Variants of an antibody Fv against SecD

The target was the bacterial preprotein translocase subunit SecD, with this sequence: MKACDILPDGVERGDFKGVEVRKGTVGAFLANARVCLDPQAPAQAVAVARQDIQEALPALNALGLFEVLQVRDPALRAWMRDSGATGC

The starting Fv, with heavy (HC) and light (LC) chains each numbered sequentially, was: VH: EVQLVQSGAEVKKPGASVKVSCKASGYTFTDSAMHWVRQAPGQGLEWIGGIRVIYGYTKYRRKFQGRVTMTADTSTSTVYMELSSLRSEDTAVYYCTRLGDEGYNTFFDYWGQGTLVTVSS VL: DVQVTQSPSSLSASVGDRVTITCRSSQSIVSQYGYTDLSWYLHKPGKAPQLLIYGVSNRASGVPDRFSGSGSGTDFTLTISSLQPEDFATYYCLQLAKSPFTFGQGTKVEIK

A model of the two together, with the target as the first chain:
């Protein structure tokens, strides 16, 4: 299965278990998680990244991302679980 | 008042390891990253690496990758730096320093008093 | 890696002199957040380094206004408008924009 089989070119959103998911949701999560972990990141950047992760949790849960993958960092994983991440 | 208090001077032989501690007080420990910088005799300052203390995630200068380990204990507000396979050129004063920020600018705003590590045979 | 080169390596000056130290980076030091993270530190033997200037030109809290920073692109300057007895020290610039983070080699300011 290729990416275009899941979201064809020109389609920005798809339905996953009744939740609308925007193209790029997993990529944005990875970028935000890197900011949260980064020893270089300023506090304001970390705060924005955490908020963006929280807002993406319904989409990430609908994709079932954490049924297959695990966040390696235990503190980030615990925080995401407390924020509503399913299977994290 | 922010304070970073480091462990005392160490004398080591080549091939040994050293673990330097840095106890933080006067701020919320988990809000800031901690970094380590050293100065060898007659040399300038050299960045070693840093740790996001809430997550334990680390970033090291490549020359130290594989020899340095940074850890944090949030219950004691203490960061540790362990350097293994010591060589004479590792003789230096080692500083812990806090990553401060103002908006999106970052800088090292508070520093520990320094720990002299001497590697001699 | 970003190379950061200070000039001069040392200088001799008298109390009251105007001192200028330059810092040149081998490439842009704009962080992923769009800010130039160039800072200046004062270091005396037996003491911890002390932050003077951050973000090119912002004076850290408690730092006297005789210290100023300027620059753009790859060329940066620390200026001490009227040198005081407590200002004899070694000065370092630091780029904190691109890993690995790099200090200049230092500028020793000595009494003439």
């Amino acid at each position: 299965m290729k990416a275009c089989d899941i979201l064809p070119d020109g389609v920005e959103r798809g339905d996953f278990k009744g939740v609308e998911v925007r193209k790029g949701t997993v990529g944005a999560f990875l970028a935000n998680a890197r900011v949260c972990l980064d020893p270089q990141a300023p506090a304001q950047a970390v705060a924005v990244a955490r908020q963006d992760i929280q807002e993406a949790l319904p989409a990430l849960n609908a994709l079932g991302l954490f049924e297959v993958l695990q966040v390696r960092d235990p503190a980030l994983r615990a925080w995401m679980r407390d924020s509503g991440a399913t299977g994290c | 008042e922010v304070q970073l208090v480091q462990s005392g001077a160490e004398v080591k032989k080549p091939g040994a390891s050293v673990k330097v501690s840095c106890k933080a007080s006067g701020y919320t420990f988990t809000d800031s990253a901690m970094h380590w910088v050293r100065q060898a005799p007659g040399q300038g300052l050299e960045w070693i690496g840093g740790i996001r203390v809430i997550y334990g995630y680390t970033k090291y200068r490549r020359k130290f990758q594989g020899r340095v380990t940074m850890t944090a204990d949030t219950s004691t507000s203490t960061v540790y730096m362990e350097l293994s396979s010591l060589r004479s050129e590792d003789t230096a004063v080692y500083y812990c320093t806090r990553l401060g920020d103002e908006g999106y600018n970052t800088f090292f705003d508070y520093w520990g008093q320094g720990t002299l590590v001497t590697v001699s045979s | 890696d970003v190379q950061v080169t200070q000039s001069p390596s040392s200088l001799s000056a008298s109390v009251g002199d105007r001192v200028t130290i330059t810092c040149r980076s081998s490439q842009s030091i704009v962080s992923q957040y769009g800010y130039t993270d160039l800072s200046w530190y004062l270091h005396k033997p037996g003491k911890a380094p002390q932050l003077l200037i951050y973000g090119v030109s912002n004076r850290a809290s408690g730092v006297p206004d005789r210290f100023s920073g300027s620059g753009s692109g790859t060329d940066f300057t620390l200026t001490i408008s009227s040198l005081q007895p407590e200002d004899f020290a070694t000065y370092y610039c630091l780029q904190l924009a691109k890993s690995p983070f790099t200090f200049g080699q230092g500028t020793k300011v000595e009494i003439k």

All the structures and effects we will discuss were computed from predicted interfaces, not measured.

We began with the binder carrying HC D101V, which was predicted to bind less well than the starting design, our incumbent. HC Asp101, in CDR-H3, had rested against the target's Pro42 and Ala43 and hydrogen-bonded to the Ala43 backbone. A valine side chain cannot make that bond, which may be why the variant could not be placed reliably on the target.

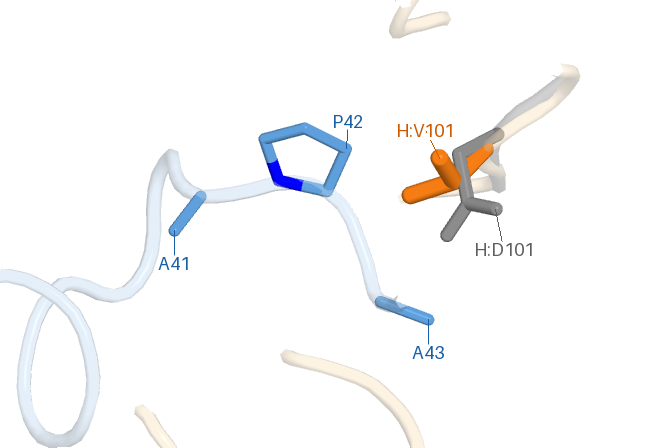
HC D101V is overlaid on the earlier pose, with the old side chain in gray, the new one in orange, and target Ala41, Pro42 and Ala43 in blue. Here and below, any dashes link polar atoms that lie close in one sampled model; a bond that most other predictions lack is treated as absent in the text.

For HC D101L, predicted binding went down, and we kept the aspartate. Leucine branches at the same point as aspartate but is nonpolar, and again no dependable binding pose emerged. That suggested a need for a hydrogen-bond acceptor at target Ala43, where a helix begins.

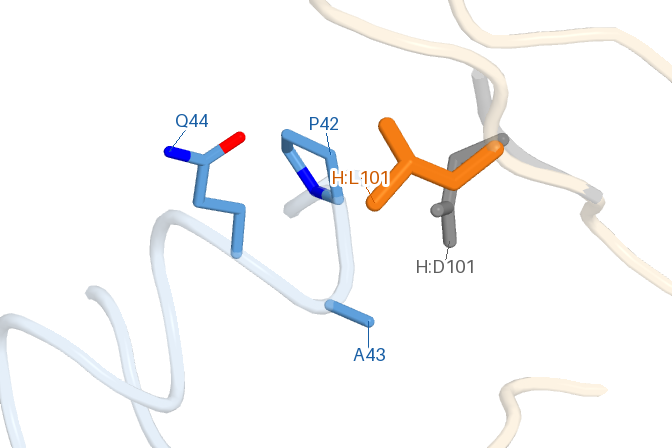
HC D101L is overlaid on the earlier pose beside target Pro42, Ala43 and Gln44.

Under HC Y57S, the modelled affinity moved upward, and this variant became the incumbent. The CDR-H2 tyrosine had lain against target Leu37 and Pro39. Serine gave up Pro39 but kept Leu37 and hydrogen-bonded to its backbone, so a hydroxyl on a short side chain seemed to suit this spot. Target Gln40 also changed partners, gaining a hydrogen bond to HC Lys59 and losing those to the backbone of LC Leu96 and LC Ala97.

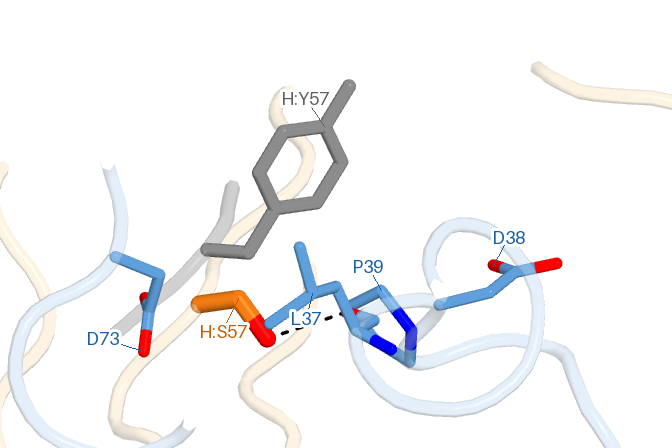
HC Y57S is shown with target Leu37, Asp38, Pro39 and Asp73.

With HC S57F, predicted binding weakened sharply. Phenylalanine touched target Leu37 and Pro39, as tyrosine had, but forfeited the serine's backbone hydrogen bond. Aromatic packing was apparently a poor exchange for that bond, and serine stayed.

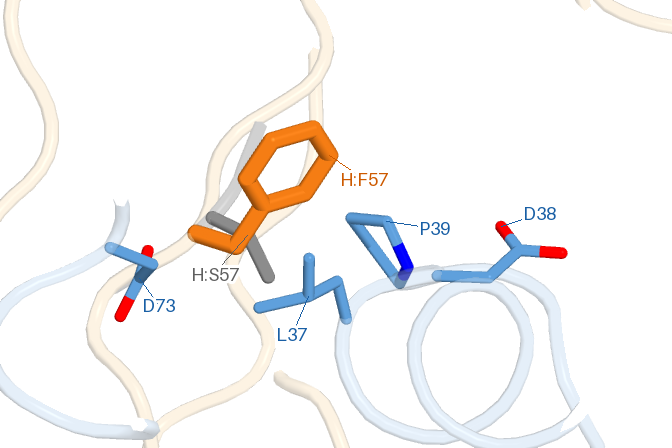
HC S57F is shown with target Leu37, Asp38, Pro39 and Asp73.

Next came the binder carrying HC R52N, which was predicted to fall far short of the incumbent. HC Arg52, in CDR-H2, had contacted target Leu37 and Pro39 while hydrogen-bonding to the backbone of Asp38 and Ala41. Asparagine kept Pro39 but bonded to the target's Cys36 backbone instead. New light-chain contacts did not compensate, which suggested that arginine's reach and its ability to bridge backbone carbonyls mattered.

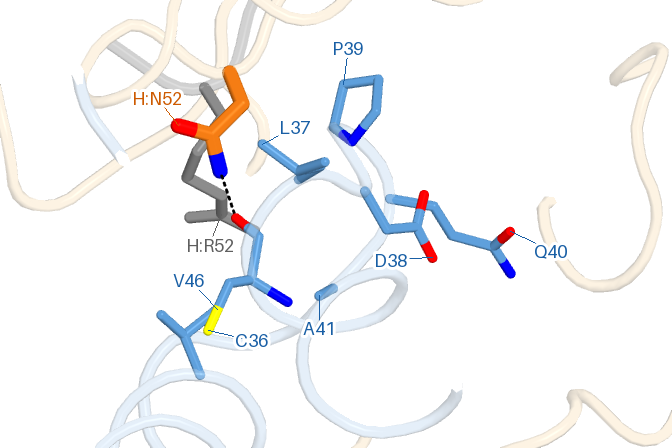
HC R52N appears with target Cys36 through Ala41, along with Val46.

As for HC G50V, computed binding went down steeply. This CDR-H2 glycine had only grazed target Pro39, yet with valine the complex had no reliable pose. Glycine may have been valuable simply for leaving room for the target loop.

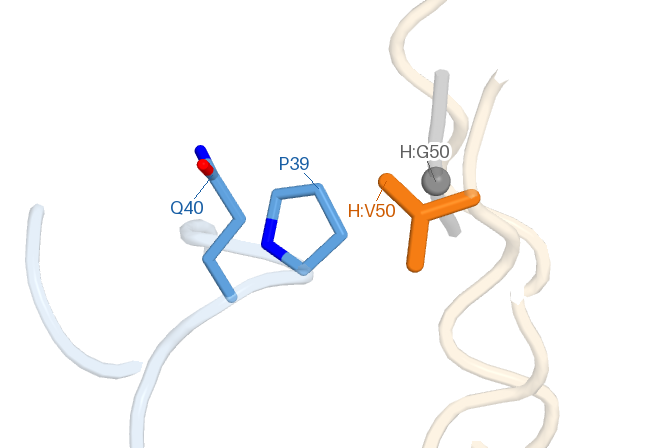
HC G50V appears beside target Pro39 and Gln40.

Under HC D101M, the predicted affinity dropped a long way. Where aspartate had held target Pro42 and Ala43, methionine left the binding pose uncertain. Like valine and leucine, it is a poor partner for backbone amides, and its flexibility seemed to be no remedy.

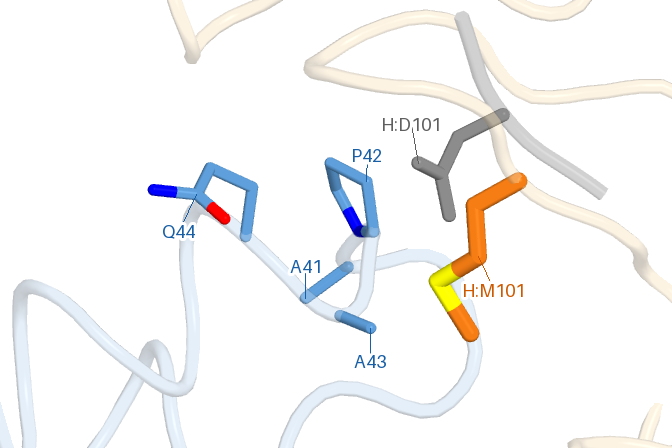
HC D101M is drawn with target Ala41, Pro42, Ala43 and Gln44.

With HC A33I, modelled binding weakened. Both side chains at this CDR-H1 position touched target Pro39, and the variant even added a hydrogen bond from HC Arg52 to the target's Cys36 backbone and a contact between HC Tyr55 and target Asp73. The contacts did not explain the loss, although crowding at the proline was a possibility.

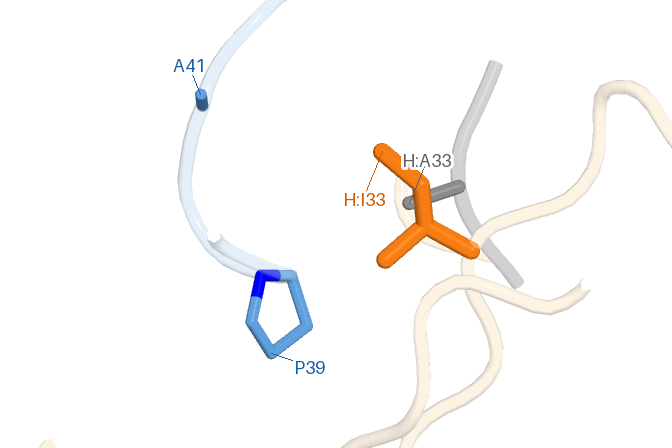
HC A33I is drawn with target Pro39 and Ala41.

The binder carrying HC I54M roughly matched the incumbent in predicted binding. The CDR-H2 isoleucine had only brushed target Arg50 and Ala75, whereas methionine settled against Arg50. Meanwhile, target Gln40 regained its bonds to the light-chain backbone and lost the one to HC Lys59. These changes may have balanced out, and the mutation was not carried forward.

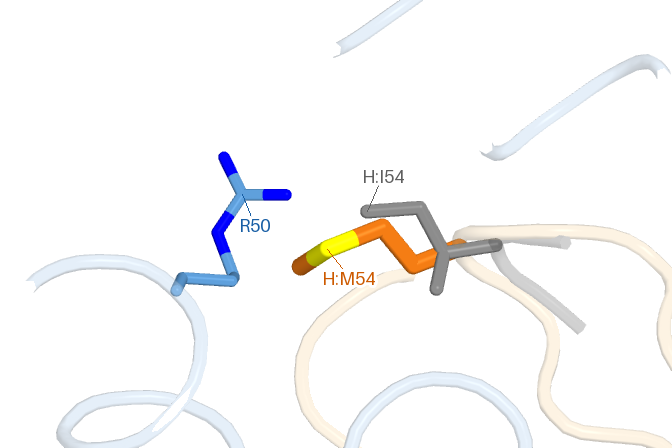
HC I54M is shown next to target Arg50.

For HC R52Y, predicted binding went down markedly, and the variant found no convincing position on the target. A rigid phenol probably could not reproduce arginine's bonds to the backbone of target Asp38 and Ala41. Neither a short amide nor a large ring had managed to replace it.

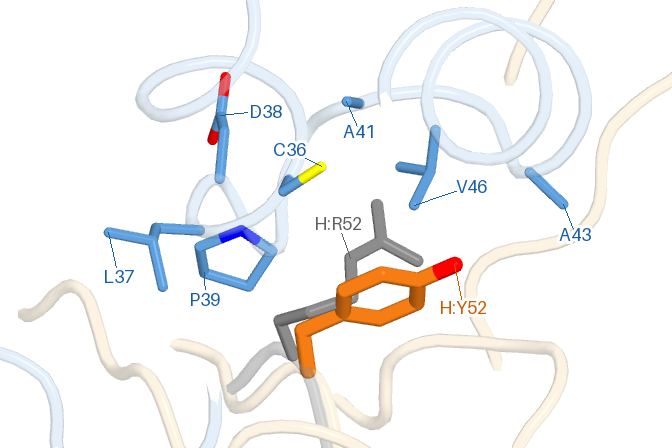
HC R52Y appears among target residues including Leu37, Asp38, Pro39 and Ala41.

Under HC K59Q, the computed affinity moved downward. The CDR-H2 lysine had formed a salt bridge with target Asp38, touched Pro39 and Gln40, and hydrogen-bonded to Gln40. Glutamine kept only the Pro39 contact. LC Gln32 and LC Tyr33 picked up hydrogen bonds to target Asp38, but neutral partners apparently did not make up for the positive charge.

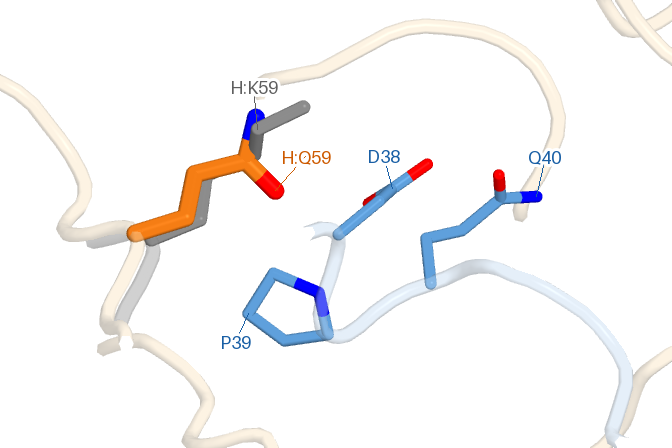
HC K59Q is shown with target Asp38, Pro39 and Gln40.

With LC Y33E, predicted binding weakened greatly. This CDR-L1 tyrosine had leaned on target Pro42 and Ala45, and with glutamate no trustworthy pose remained. Aromatic rings pack well against proline, so a charged carboxylate was probably a poor fit for this nonpolar patch.

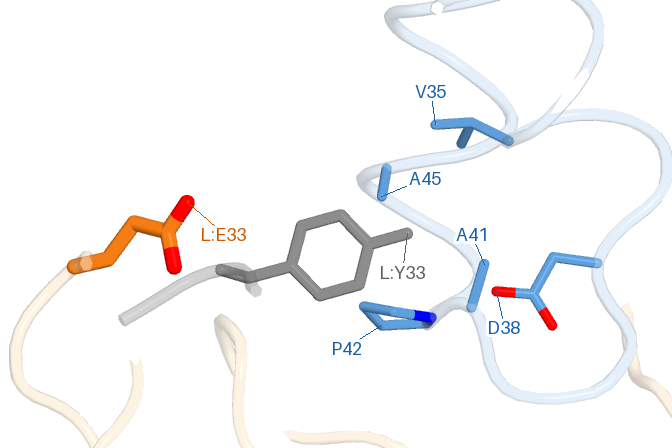
LC Y33E is overlaid on the earlier pose near target Val35, Asp38, Ala41, Pro42 and Ala45.

Then came the binder carrying HC S57N, which was predicted to underperform the incumbent by a wide margin. Serine had bonded to the backbone of target Leu37, but with asparagine the complex could not be modelled with confidence. Polarity alone seemed insufficient, and the bond presumably depended on serine's size and geometry.

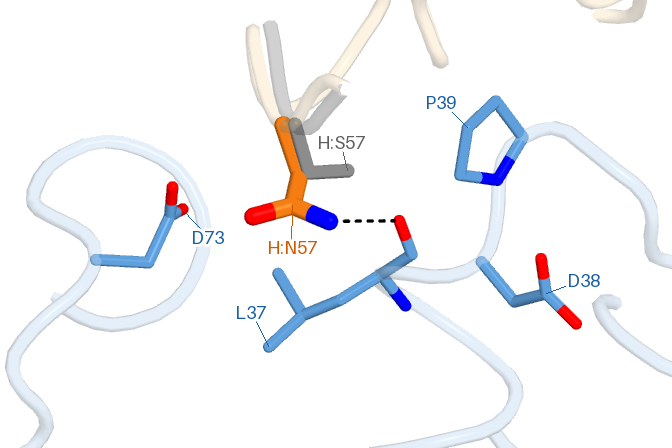
HC S57N is drawn with target Leu37, Asp38, Pro39 and Asp73.

For HC S32Y, predicted binding went up, and the mutation joined HC Y57S in the incumbent. The CDR-H1 serine had made no consistent contact, whereas tyrosine reached target Ala43. In addition, HC Arg52 now touched target Val46, and HC Asp101 bonded to the backbone of target Gln44. The larger side chain may have helped seat the antibody against the start of that helix.

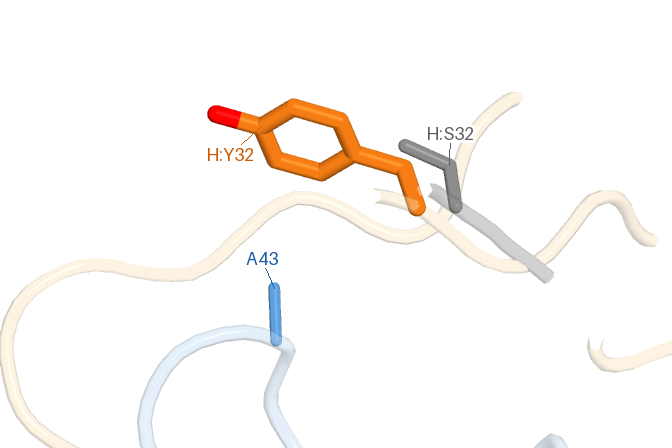
HC S32Y is shown next to target Ala43.

Under HC S57G, the modelled affinity moved downward. Glycine lost the hydrogen bond to target Leu37 and merely skimmed Leu37 and Pro39. HC His35 and HC Trp47 also lost their packing against target Gln40, as did HC Arg52 against target Val46. Being small was apparently not enough without the hydroxyl.

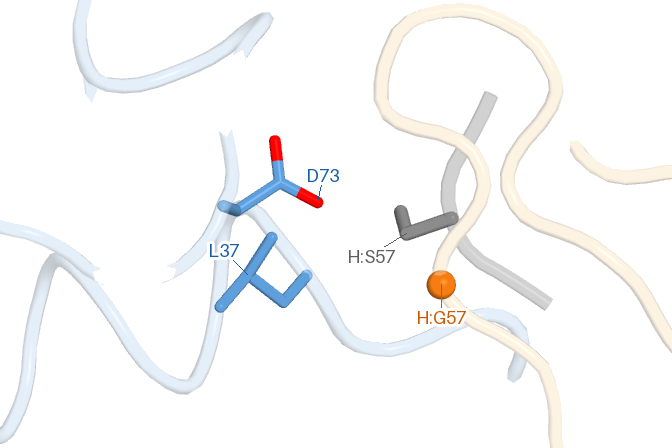
HC S57G appears with target Leu37 and Asp73.

With HC Y55F, predicted binding improved, and this variant became the incumbent. The CDR-H2 tyrosine had nestled against target Cys36, Leu37, Ala75, Leu76 and Trp79 while hydrogen-bonding to Arg50. Phenylalanine kept all that packing and lay against Arg50 in place of the bond. On such a nonpolar surface, burying the hydroxyl may have cost more than its hydrogen bond returned.

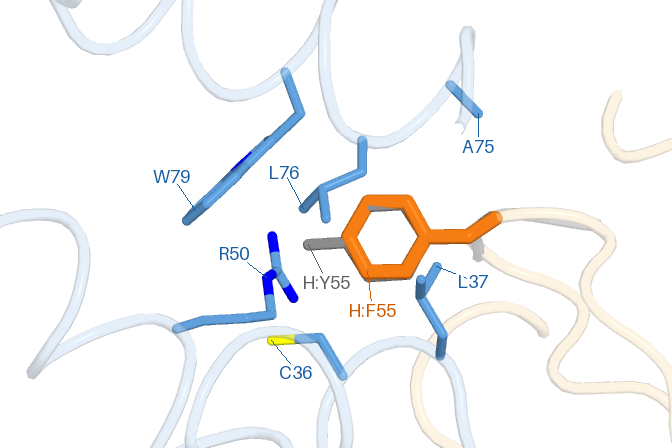
HC Y55F is shown with target Cys36, Leu37, Arg50, Ala75, Leu76 and Trp79.

The binder carrying LC Y33I was predicted to bind far less well than the incumbent. Tyrosine's contacts with target Pro42 and Ala45 disappeared, isoleucine made no lasting ones of its own, and HC His35 no longer packed against target Gln40. A short, branched side chain probably could not stand in for the ring.

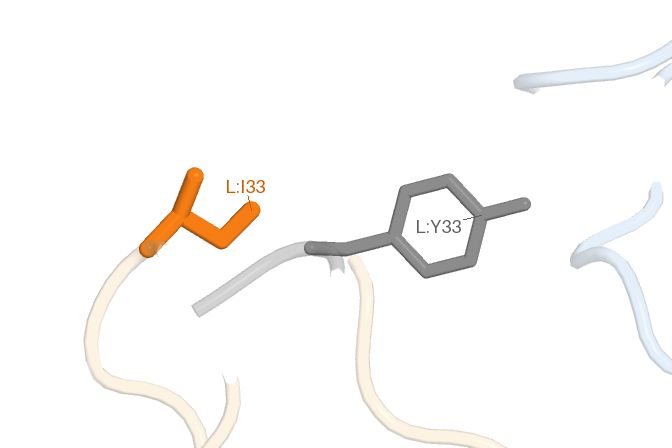
LC Y33I is shown with the old binder overlaid on the new pose and no target residue near enough to draw.

As for LC Y33M, computed binding went down, and tyrosine stayed. Methionine also failed to hold target Pro42 and Ala45. HC Arg52 gained a contact with target Asp38, but HC His35 and HC Trp47 lost theirs with target Gln40. Together with glutamate and isoleucine, this suggested that the site needed tyrosine's shape and reach more than hydrophobicity alone.

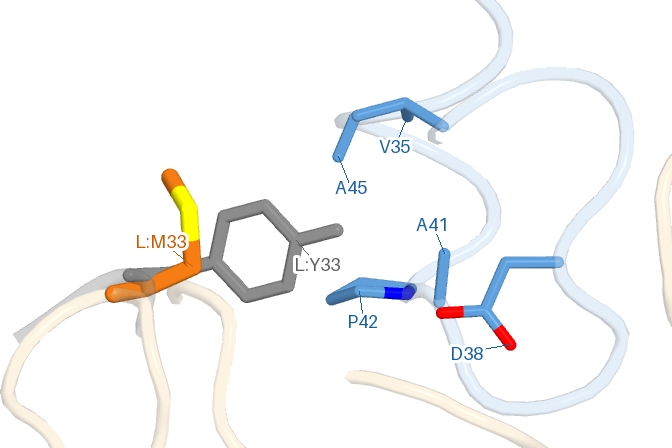
LC Y33M is drawn with target Val35, Asp38, Ala41, Pro42 and Ala45.

The best design overall combined HC S32Y, HC Y55F and HC Y57S. Its interface was modelled with confidence, and it was predicted to bind far better than the starting Fv.

Its sequence was: VH: EVQLVQSGAEVKKPGASVKVSCKASGYTFTDYAMHWVRQAPGQGLEWIGGIRVIFGSTKYRRKFQGRVTMTADTSTSTVYMELSSLRSEDTAVYYCTRLGDEGYNTFFDYWGQGTLVTVSS VL: DVQVTQSPSSLSASVGDRVTITCRSSQSIVSQYGYTDLSWYLHKPGKAPQLLIYGVSNRASGVPDRFSGSGSGTDFTLTISSLQPEDFATYYCLQLAKSPFTFGQGTKVEIK

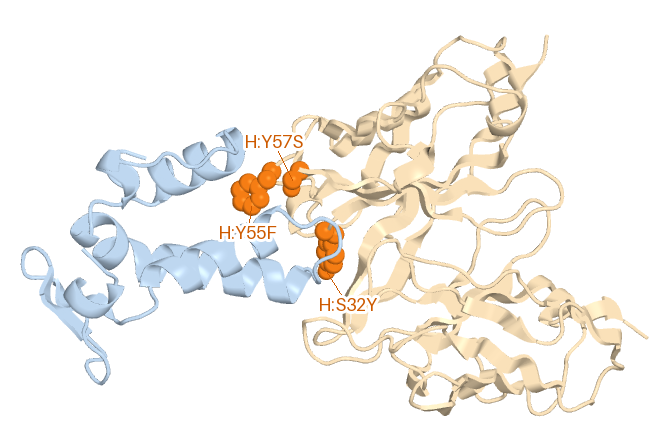
The whole final complex is shown with the target in pale blue, the binder in pale orange, and the side chains that differ from the start as orange spheres.

So what did this target want from a binder? Along its Leu37 to Ala41 stretch, the predictions favored precisely placed polar groups: HC Ser57, HC Arg52 and HC His35 bonding to the backbone, and a positive HC Lys59 pairing with target Asp38. Beside target Pro39 they favored small residues, HC Gly50 and HC Ala33.

From target Pro42 to Ala45, they favored an acceptor for the helix backbone at HC Asp101, with aromatic packing from HC Tyr32 and LC Tyr33. On the nonpolar patch around target Leu37, Leu76 and Trp79, they preferred the plain ring of HC Phe55.

The predictions argued against nonpolar side chains at HC position 101, added bulk at HC positions 33 and 50, and removing the charge at HC position 59. They also disfavored every replacement tried for HC Arg52, HC Ser57 and LC Tyr33.